Interviewer: The target is a PRC-barrel domain-containing protein from Acidimicrobium ferrooxidans, possibly one domain of it. Its sequence is: MIAMAWLVNERGRVLGTLDAAGPVIWHTEDSHGLLISTPIALWSGLGELGDALALALDRNGLVRSTVRLHPWRPRLVVAPWRIVVLPRALWHDAPPSAGDRLEVRR
The starting binder, a 63-residue minibinder, is: QLEVNWSEDSSIEEIRELAERVARRFYPDEPDNADKAIDAIVEFYESGMYDLVEQLLEQMAAQ

Co-folded model of the target and the binder:
């Protein structure tokens, strides 16, 4: 299993559920985001990948930077604390941006 | 001021030692994150992803 966590914004809204993933990302799904097990990740650009956004979070949940992720375009992501990947399906109105504060809840 | 000197012929031990110096500096108060970064860097090197290792080490060392 499992939904390992929920991503919540400052207003208390759940943006989506997160599954755990390793540092190399080969597969994404529309139903959930990814909580990367390491603060460094490689979006492989191969396999079953769709459009996504990588969020580089600091220890306080502040989004320090975002990286747009695309099929067939490998990308390195480095975060001060942790990385969350949100597929396009979970962007709803607008994707999180640098300066937003988010919480990963278990 | 960290020297990031390595090559495709470097031993795993040399890469791990370099990754440790860079990661401990980059995550000075987060020993678990430093450990995870070290392991990820070594995994990238073992997988032949040398351009990524170079980019990553230089980026982290510059901080």
């Amino acid at each position: 299993m499992i939904a390992m966590a929920w991503l919540v914004n400052e207003r208390g809204r759940v943006l989506g559920t997160l599954d755990a993933a390793g540092p190399v990302i080969w597969h994404t799904e529309d139903s959930h985001g990814l909580l990367i097990s390491t603060p460094i990740a490689l979006w492989s650009g191969l396999g079953e990948l769709g459009d996504a956004l990588a969020l580089a979070l600091d220890r306080n949940g502040l989004v320090r930077s975002t990286v747009r992720l695309h099929p067939w375009r490998p990308r390195l992501v480095v975060a001060p604390w942790r990385i969350v990947v949100l597929p396009r399906a979970l962007w709803h109105d607008a994707p999180p941006s640098a300066g937003d504060r988010l919480e990963v809840r278990r | 001021q960290l020297e990031v000197n390595w090559s495709e012929d470097s031993s795993i031990e040399e890469i791990r030692e370099l990754a440790e110096r860079v990661a401990r500096r980059f995550y000075p108060d987060e020993p678990d994150n430093a450990d995870k970064a070290i392991d990820a860097i070594v995994e990238f090197y073992e997988s032949g992803m040398y351009d990524l290792v170079e980019q990553l080490l230089e980026q982290m060392a510059a901080q």
Where on the target does it sit?

Designer: On a largely greasy face. Target strands supply Ile40, Ala41, Leu42, Leu76, Val78, Trp81 and Arg82, and nearby loops add residues such as Pro23, Val24, Pro39, Arg59, Pro74 and Pro80. The binder meets them with three helices and the loops between them. Everything said here about binding comes from computed structures, not from measurements.

Interviewer: The first variant is F26S + A37Y. What happens to the binder's Phe26 and Ala37?

Designer: Predicted affinity is lower, so the baseline stays. In helix 1, Phe26 covers target Val78; in helix 2, Ala37 rests against target Ile40. The variant has no dependable modelled placement, so its new contacts can't be read. Ser is small and polar, and Tyr is far bulkier than Ala; either change could hurt, and the pair can't be separated.

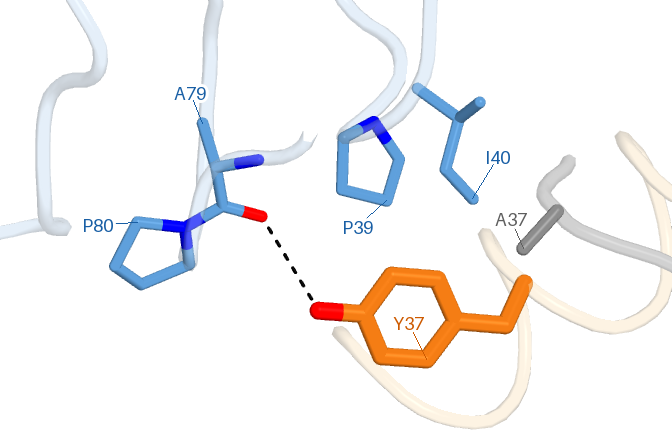
A37Y on the binder, with the old side chain gray, the new one orange, and target Pro39, Ile40, Ala79 and Pro80 blue. Only one of the repeated predictions is pictured each time, with dashes for its possible hydrogen bonds; the text counts only contacts that most of the models share.

Interviewer: Next is F44L, in the middle of helix 2. Does Leu do the job of Phe?

Designer: Not here: predicted affinity is lower. The binder's Phe44 lies against target Val24, Ile40 and Leu42. Leu is also greasy but smaller and not aromatic, so it may fill that space less well. With no trustworthy pose for the variant, that remains a guess.

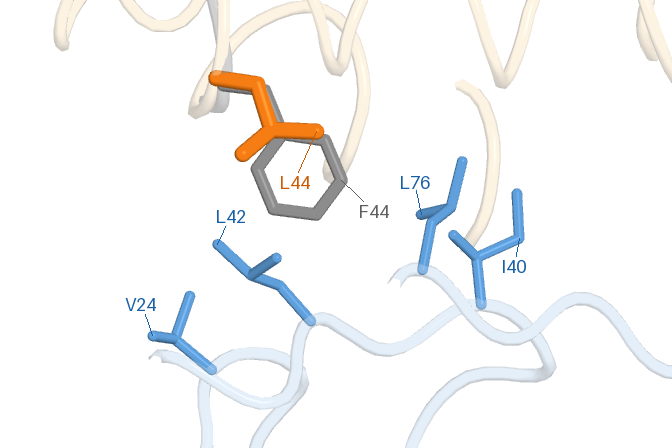
F44L laid onto the earlier design's pose, beside target Val24, Ile40, Leu42 and Leu76.

Interviewer: One position earlier, E43R swaps a negative side chain for a positive one. How does it fare?

Designer: Predicted affinity drops, and the baseline is unchanged. Glu43 has only slight contact with target Pro23 and Val24, so little packing is at stake. The reversed charge may be what hurts, but the contacts don't show it.

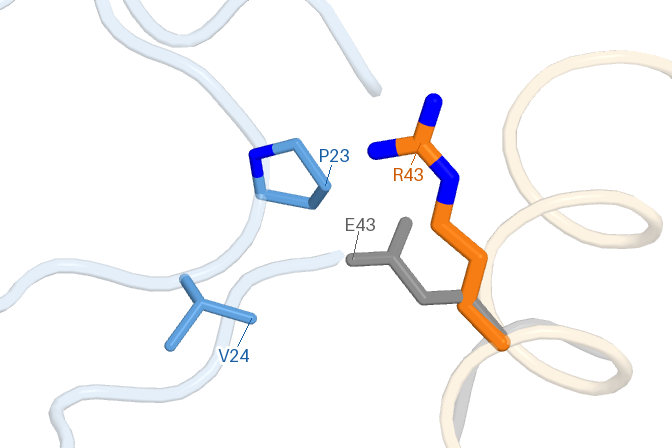
E43R laid onto the earlier design's pose, beside target Pro23 and Val24.

Interviewer: Now helix 3. L56A trims the binder's Leu56. Is the lost bulk missed?

Designer: It seems so, since predicted affinity is lower. Leu56 packs against target Ile40 and Leu76, two greasy strand residues. Ala is greasy too but much smaller, and probably leaves part of that surface uncovered.

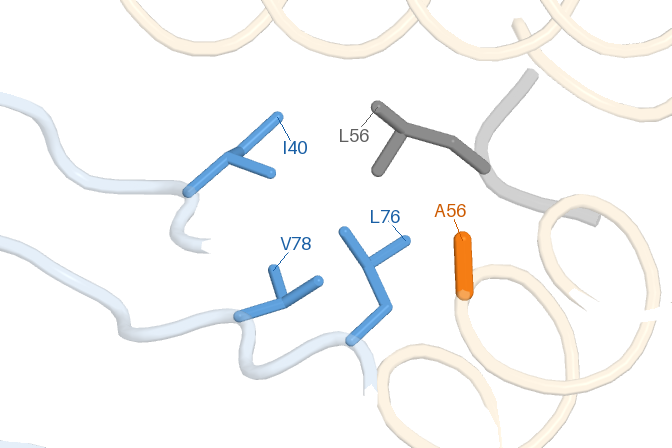
L56A on the binder, near target Ile40, Leu76 and Val78.

Interviewer: L56Q restores length at that position but adds polarity. Is that enough?

Designer: No, this variant also has lower predicted affinity than the baseline. Gln is about as long as Leu, yet its polar end is likely a poor partner for target Ile40 and Leu76. Again, the model settles on no clear pose.

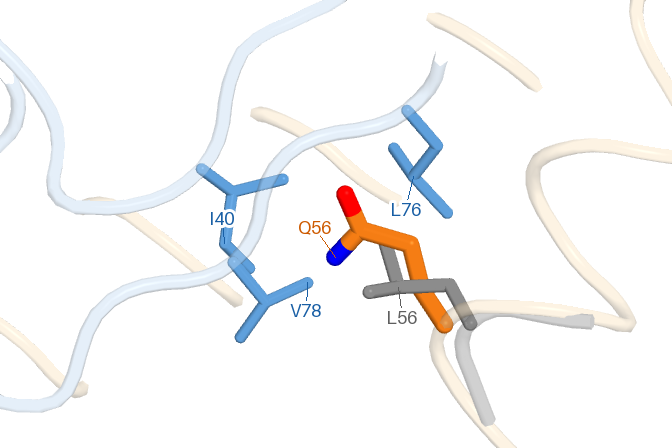
L56Q laid onto the earlier design's pose, with target Ile40, Leu76 and Val78.

Interviewer: Y27F removes a single hydroxyl from the binder's loop after helix 1. Does that matter?

Designer: Apparently, because predicted affinity falls. Tyr27 packs on target Pro39 and Pro80, and its side chain hydrogen-bonds to the backbone of target Ala79. Phe keeps the ring but can't make that bond, which is the likeliest cost.

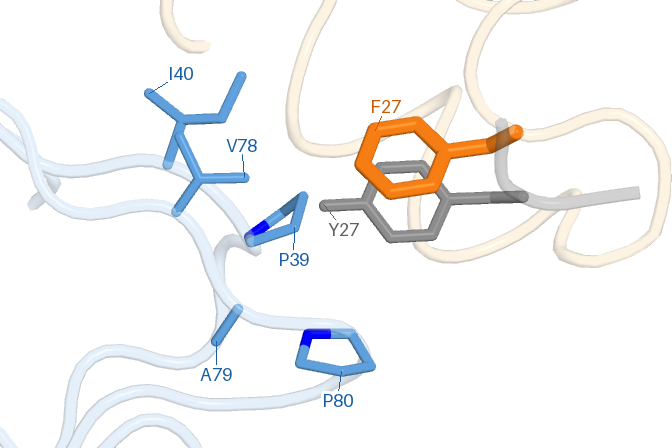
Y27F on the binder, around target Pro39, Ile40, Val78, Ala79 and Pro80.

Interviewer: K36Y puts an aromatic ring in helix 2, where Lys36 touches target Thr38. What does it do?

Designer: It lowers predicted affinity. The variant gives up a flexible, charged chain for a bulky ring, which may not fit beside Thr38. The old contact is modest, though, and doesn't explain the result by itself.

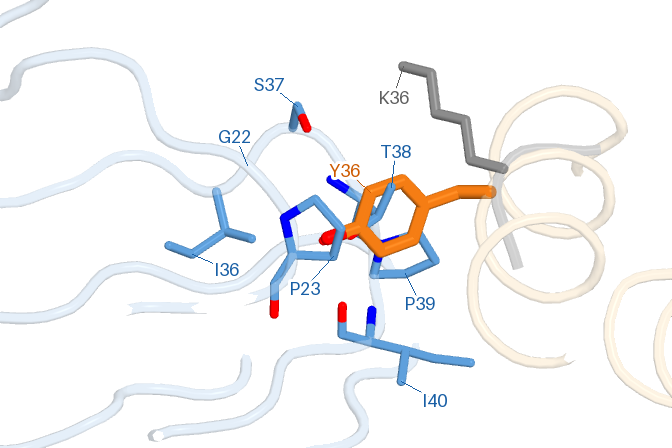
K36Y laid onto the earlier design's pose, near target Gly22, Pro23, Ile36, Ser37, Thr38, Pro39 and Ile40.

Interviewer: At the start of helix 2, N33F trades a polar side chain for a greasy one. Is target Trp81 a good partner for it?

Designer: The predictions don't favor it: affinity is expected to be lower. Asn33 packs on target Pro39 and Trp81 and hydrogen-bonds to the backbone of Trp81. Phe could stack on greasy neighbors, but its side chain can't form that bond.

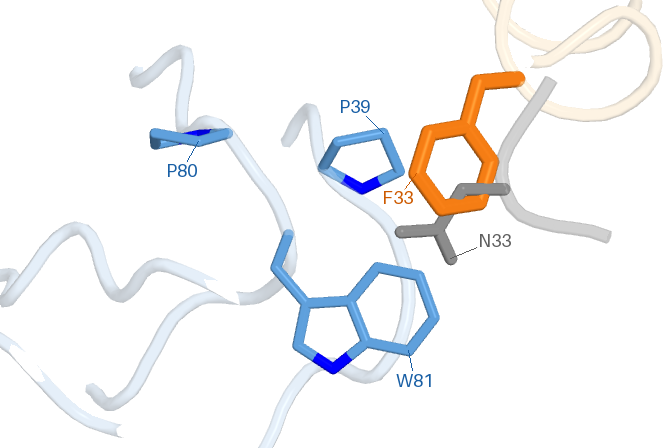
N33F on the binder, beside target Pro39, Pro80 and Trp81.

Interviewer: Q59N is a gentle change, shortening a side chain in helix 3 by one carbon. Does the design notice?

Designer: Yes, predicted affinity is lower, and the baseline holds. Gln59 only grazes target Val78, and Asn has the same chemistry with less reach. The contacts don't explain why so small a mutation costs anything.

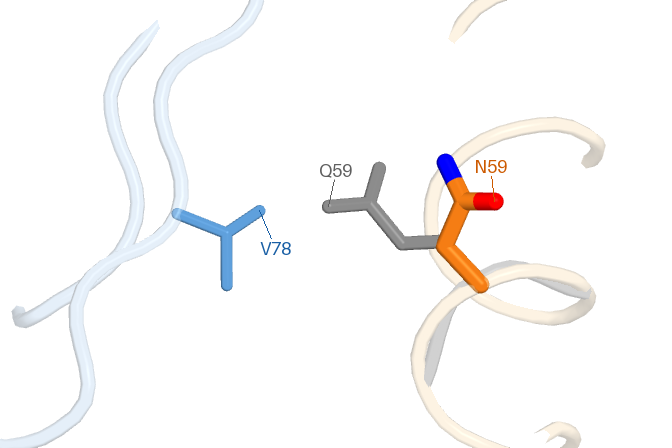
Q59N laid onto the earlier design's pose, beside target Val78.

Interviewer: Back to Leu56 with L56K. Can a long, charged side chain replace it?

Designer: Predicted affinity is lower once more. Lys has length to spare, but its charge is a bad match for target Ile40 and Leu76. Ala, Gln and Lys all fall short here, which suggests the site needs size and greasiness together.

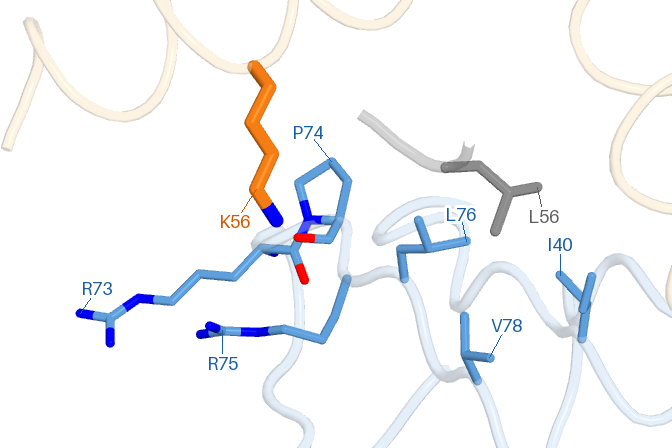
L56K laid onto the earlier design's pose, near target Ile40, Arg73, Pro74, Arg75, Leu76 and Val78.

Interviewer: And Y27V, which takes away the ring as well as the hydroxyl?

Designer: That variant also has lower predicted affinity. Val can't make the hydrogen bond to target Ala79's backbone, and it offers less surface to target Pro39 and Pro80. Since Phe fails too, the hydroxyl looks important whatever the ring adds.

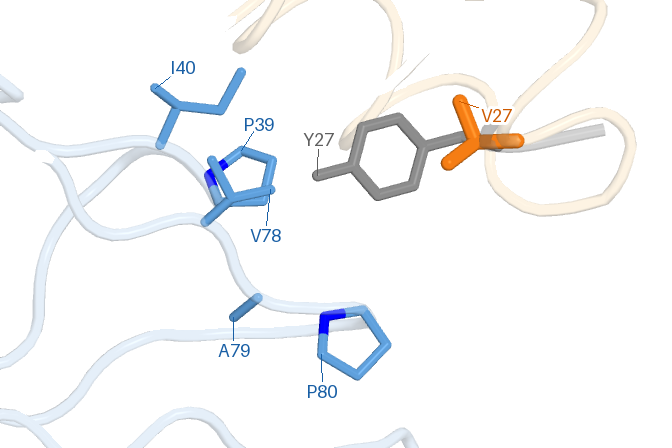
Y27V laid onto the earlier design's pose, with target Pro39, Ile40, Val78, Ala79 and Pro80.

Interviewer: L52Y enlarges a helix 3 residue that sits on target Leu42. Is there room?

Designer: There is, and predicted affinity is far higher, so this variant becomes the baseline. Tyr52 keeps the contact with target Leu42 and adds one with target Pro74. The larger aromatic side chain probably covers more of this greasy patch.

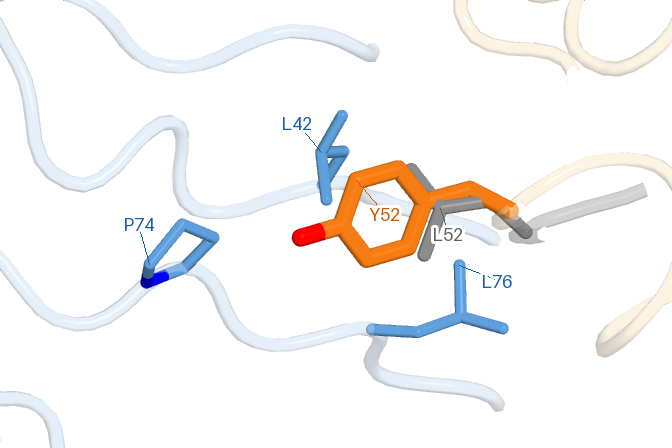
L52Y on the binder, beside target Leu42, Pro74 and Leu76.

Interviewer: On that new baseline comes N33K + L56S, touching two positions already tested. What now?

Designer: Predicted affinity is far lower. Lys33 replaces the Asn that hydrogen-bonds to the backbone of target Trp81, while Ser56 is small and polar where Leu covers target Ile40 and Leu76. Both losses fit the earlier variants, but their shares can't be told apart.

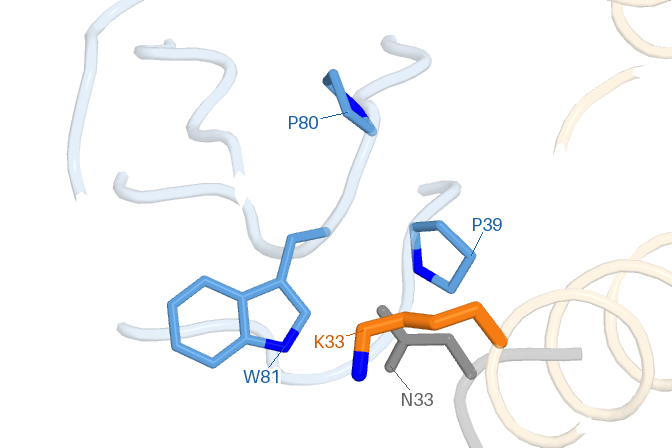
N33K on the binder, near target Pro39, Pro80 and Trp81.

Interviewer: E43V removes the charge at position 43 instead of reversing it. Is Val any better?

Designer: It's a tie: predicted affinity is about the same, and the baseline keeps Glu43. Both Glu and Val pack on target Pro23, so the negative charge doesn't seem essential here.

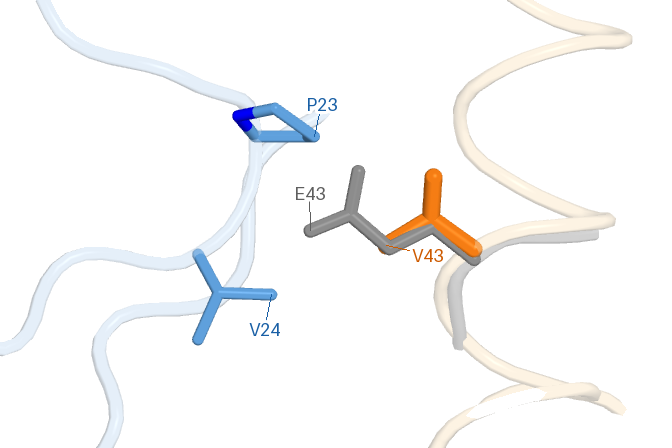
E43V on the binder, beside target Pro23 and Val24.

Interviewer: E30D keeps the charge but shortens the side chain, in the loop before helix 2. Does the shorter acid work?

Designer: Yes, predicted affinity is higher, and Asp30 joins the baseline. In the previous baseline, Glu30 packs on target Trp81; Asp30 instead forms a salt bridge with target Arg59. That pairing of opposite charges may outweigh a loss nearby, where Asn33 no longer hydrogen-bonds to Trp81's backbone.

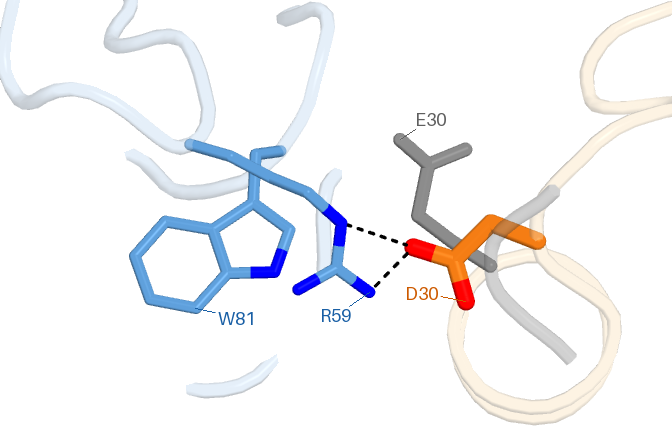
E30D on the binder, with target Arg59 and Trp81.

Interviewer: E43N + Y52L puts the original Leu back at position 52 and changes Glu43 as well. How does that compare?

Designer: Predicted affinity is far lower. Tyr52 packs on target Leu42, Pro74 and Leu76 in the baseline, and Leu is smaller. Since L52Y alone brings a large predicted gain, undoing it probably accounts for some of the loss; the part played by Asn43 is unknown.

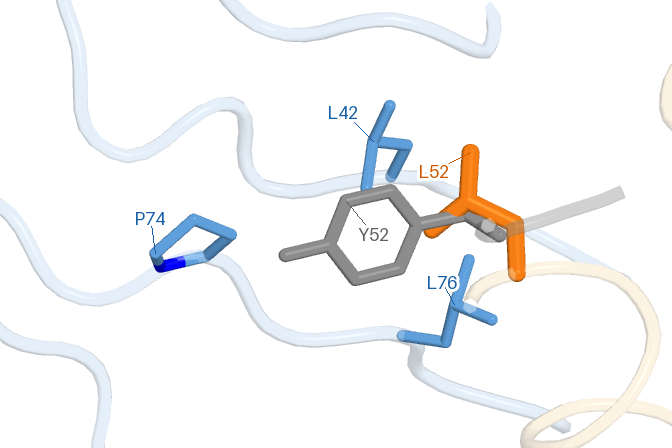
Y52L on the binder, beside target Leu42, Pro74 and Leu76.

Interviewer: Lys36 now packs on target Thr38 and Arg82, with two positive charges close together. Does K36I bring relief?

Designer: No, predicted affinity is far lower. Ile removes the like charge, but also Lys36's length and polarity. The contacts don't settle why that costs so much; they only suggest that the nearby charges aren't the main problem.

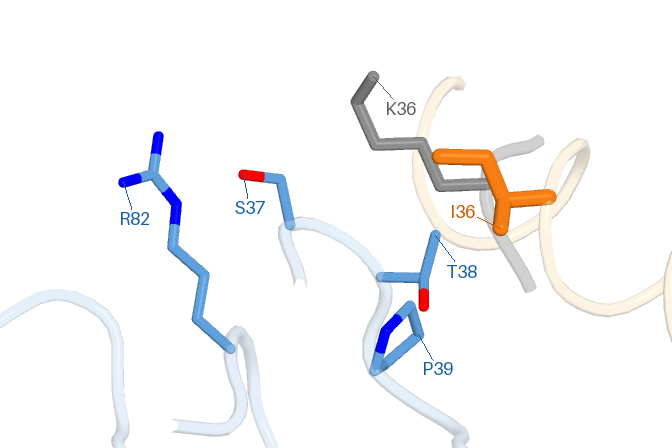
K36I on the binder, near target Ser37, Thr38, Pro39 and Arg82.

Interviewer: F44I + S47T changes two residues in helix 2. Phe44 has many contacts, so what becomes of them?

Designer: Most go, yet predicted affinity is higher, and both mutations enter the baseline. Phe44 touches target Pro23, Val24, Ile40, Ala41, Leu42 and Leu76; Ile44 keeps only Leu42. Meanwhile Thr47 packs on target Val24, and the binder's Ala40 and Ile41 gain contact with target Ile40. Met49 exchanges target Trp26 for Pro74. The smaller Ile may let the helix settle closer, but neither mutation can claim the gain alone.

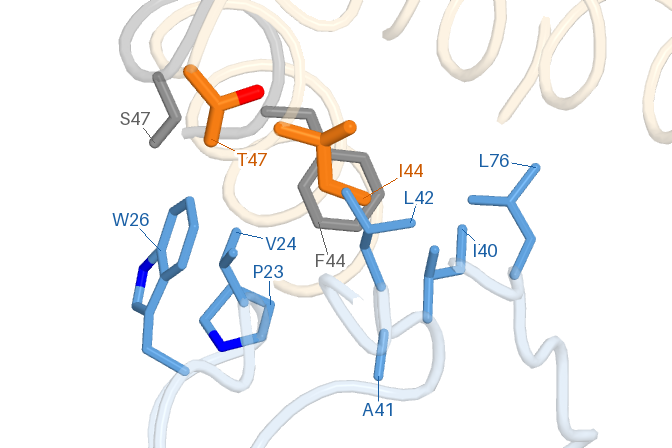
F44I + S47T on the binder, around target Pro23, Val24, Trp26, Ile40, Ala41, Leu42 and Leu76.

Interviewer: Y27V + I44V returns to Tyr27 and trims position 44 further. Does the new baseline tolerate it?

Designer: It doesn't: predicted affinity is far lower. Val27 has no steady contact with the target, so the packing on Pro39 and Pro80 and the hydrogen bond to Ala79's backbone are gone. Val44 still packs on target Leu42, though the binder's Ala37 loses target Ile40. The loss of Tyr27 is the likelier culprit, given the earlier variants there, but the pair isn't separated.

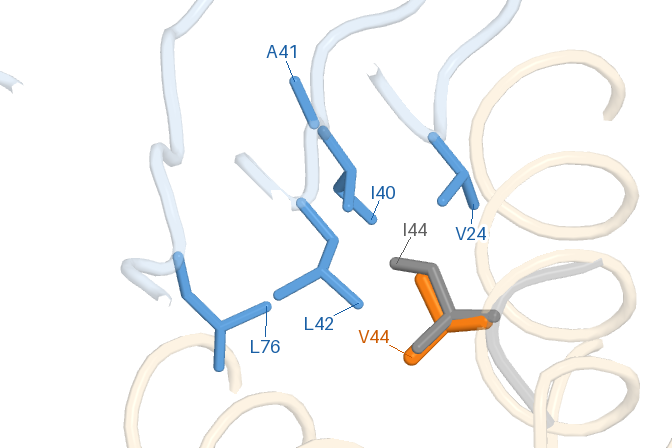
I44V on the binder, with target Val24, Ile40, Ala41, Leu42 and Leu76.

Interviewer: Which design is best overall, then?

Designer: The one carrying E30D, F44I, S47T and L52Y. Its predicted affinity is far higher than the starting design's, and its modelled interface is confident. Its sequence is: QLEVNWSEDSSIEEIRELAERVARRFYPDDPDNADKAIDAIVEIYETGMYDYVEQLLEQMAAQ

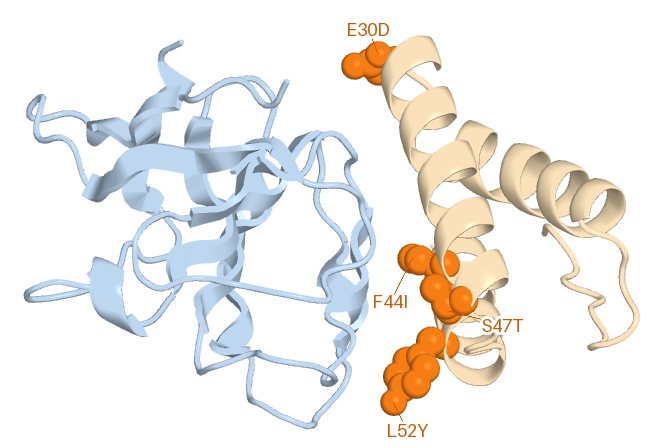
The whole final complex, target pale blue and binder pale orange, with the side chains that differ from the start as orange spheres.

Interviewer: What does this target want from a binder?

Designer: The predictions favor a greasy core with a few well-placed polar contacts. Position 56 needs a large greasy side chain against target Ile40 and Leu76; Ala, Gln and Lys each fall short, and Ser does in a pair. Position 52 favors Tyr, which spans target Leu42, Pro74 and Leu76. Position 44 takes Ile when Thr47 comes with it, while Leu without Thr47 does worse than Phe.

At the rim, keep Tyr27 for both its ring and its hydrogen bond to target Ala79's backbone. Keep Asn33, which in the final model hydrogen-bonds to target Arg82 and the backbone of target Pro80. Asp suits position 30, facing target Arg59. Lys36 is best left alone, though the reason is unclear. Position 43 accepts Glu or Val, but Arg is disfavored.

Avoid polar or shrunken side chains over the greasy strands, and don't trade away the polar contacts at the rim for grease. Phe26 and Ala37 are less certain, having changed only together. And a count of contacts can mislead: Ile44 touches less than Phe44, yet sits in the design with the higher predicted affinity.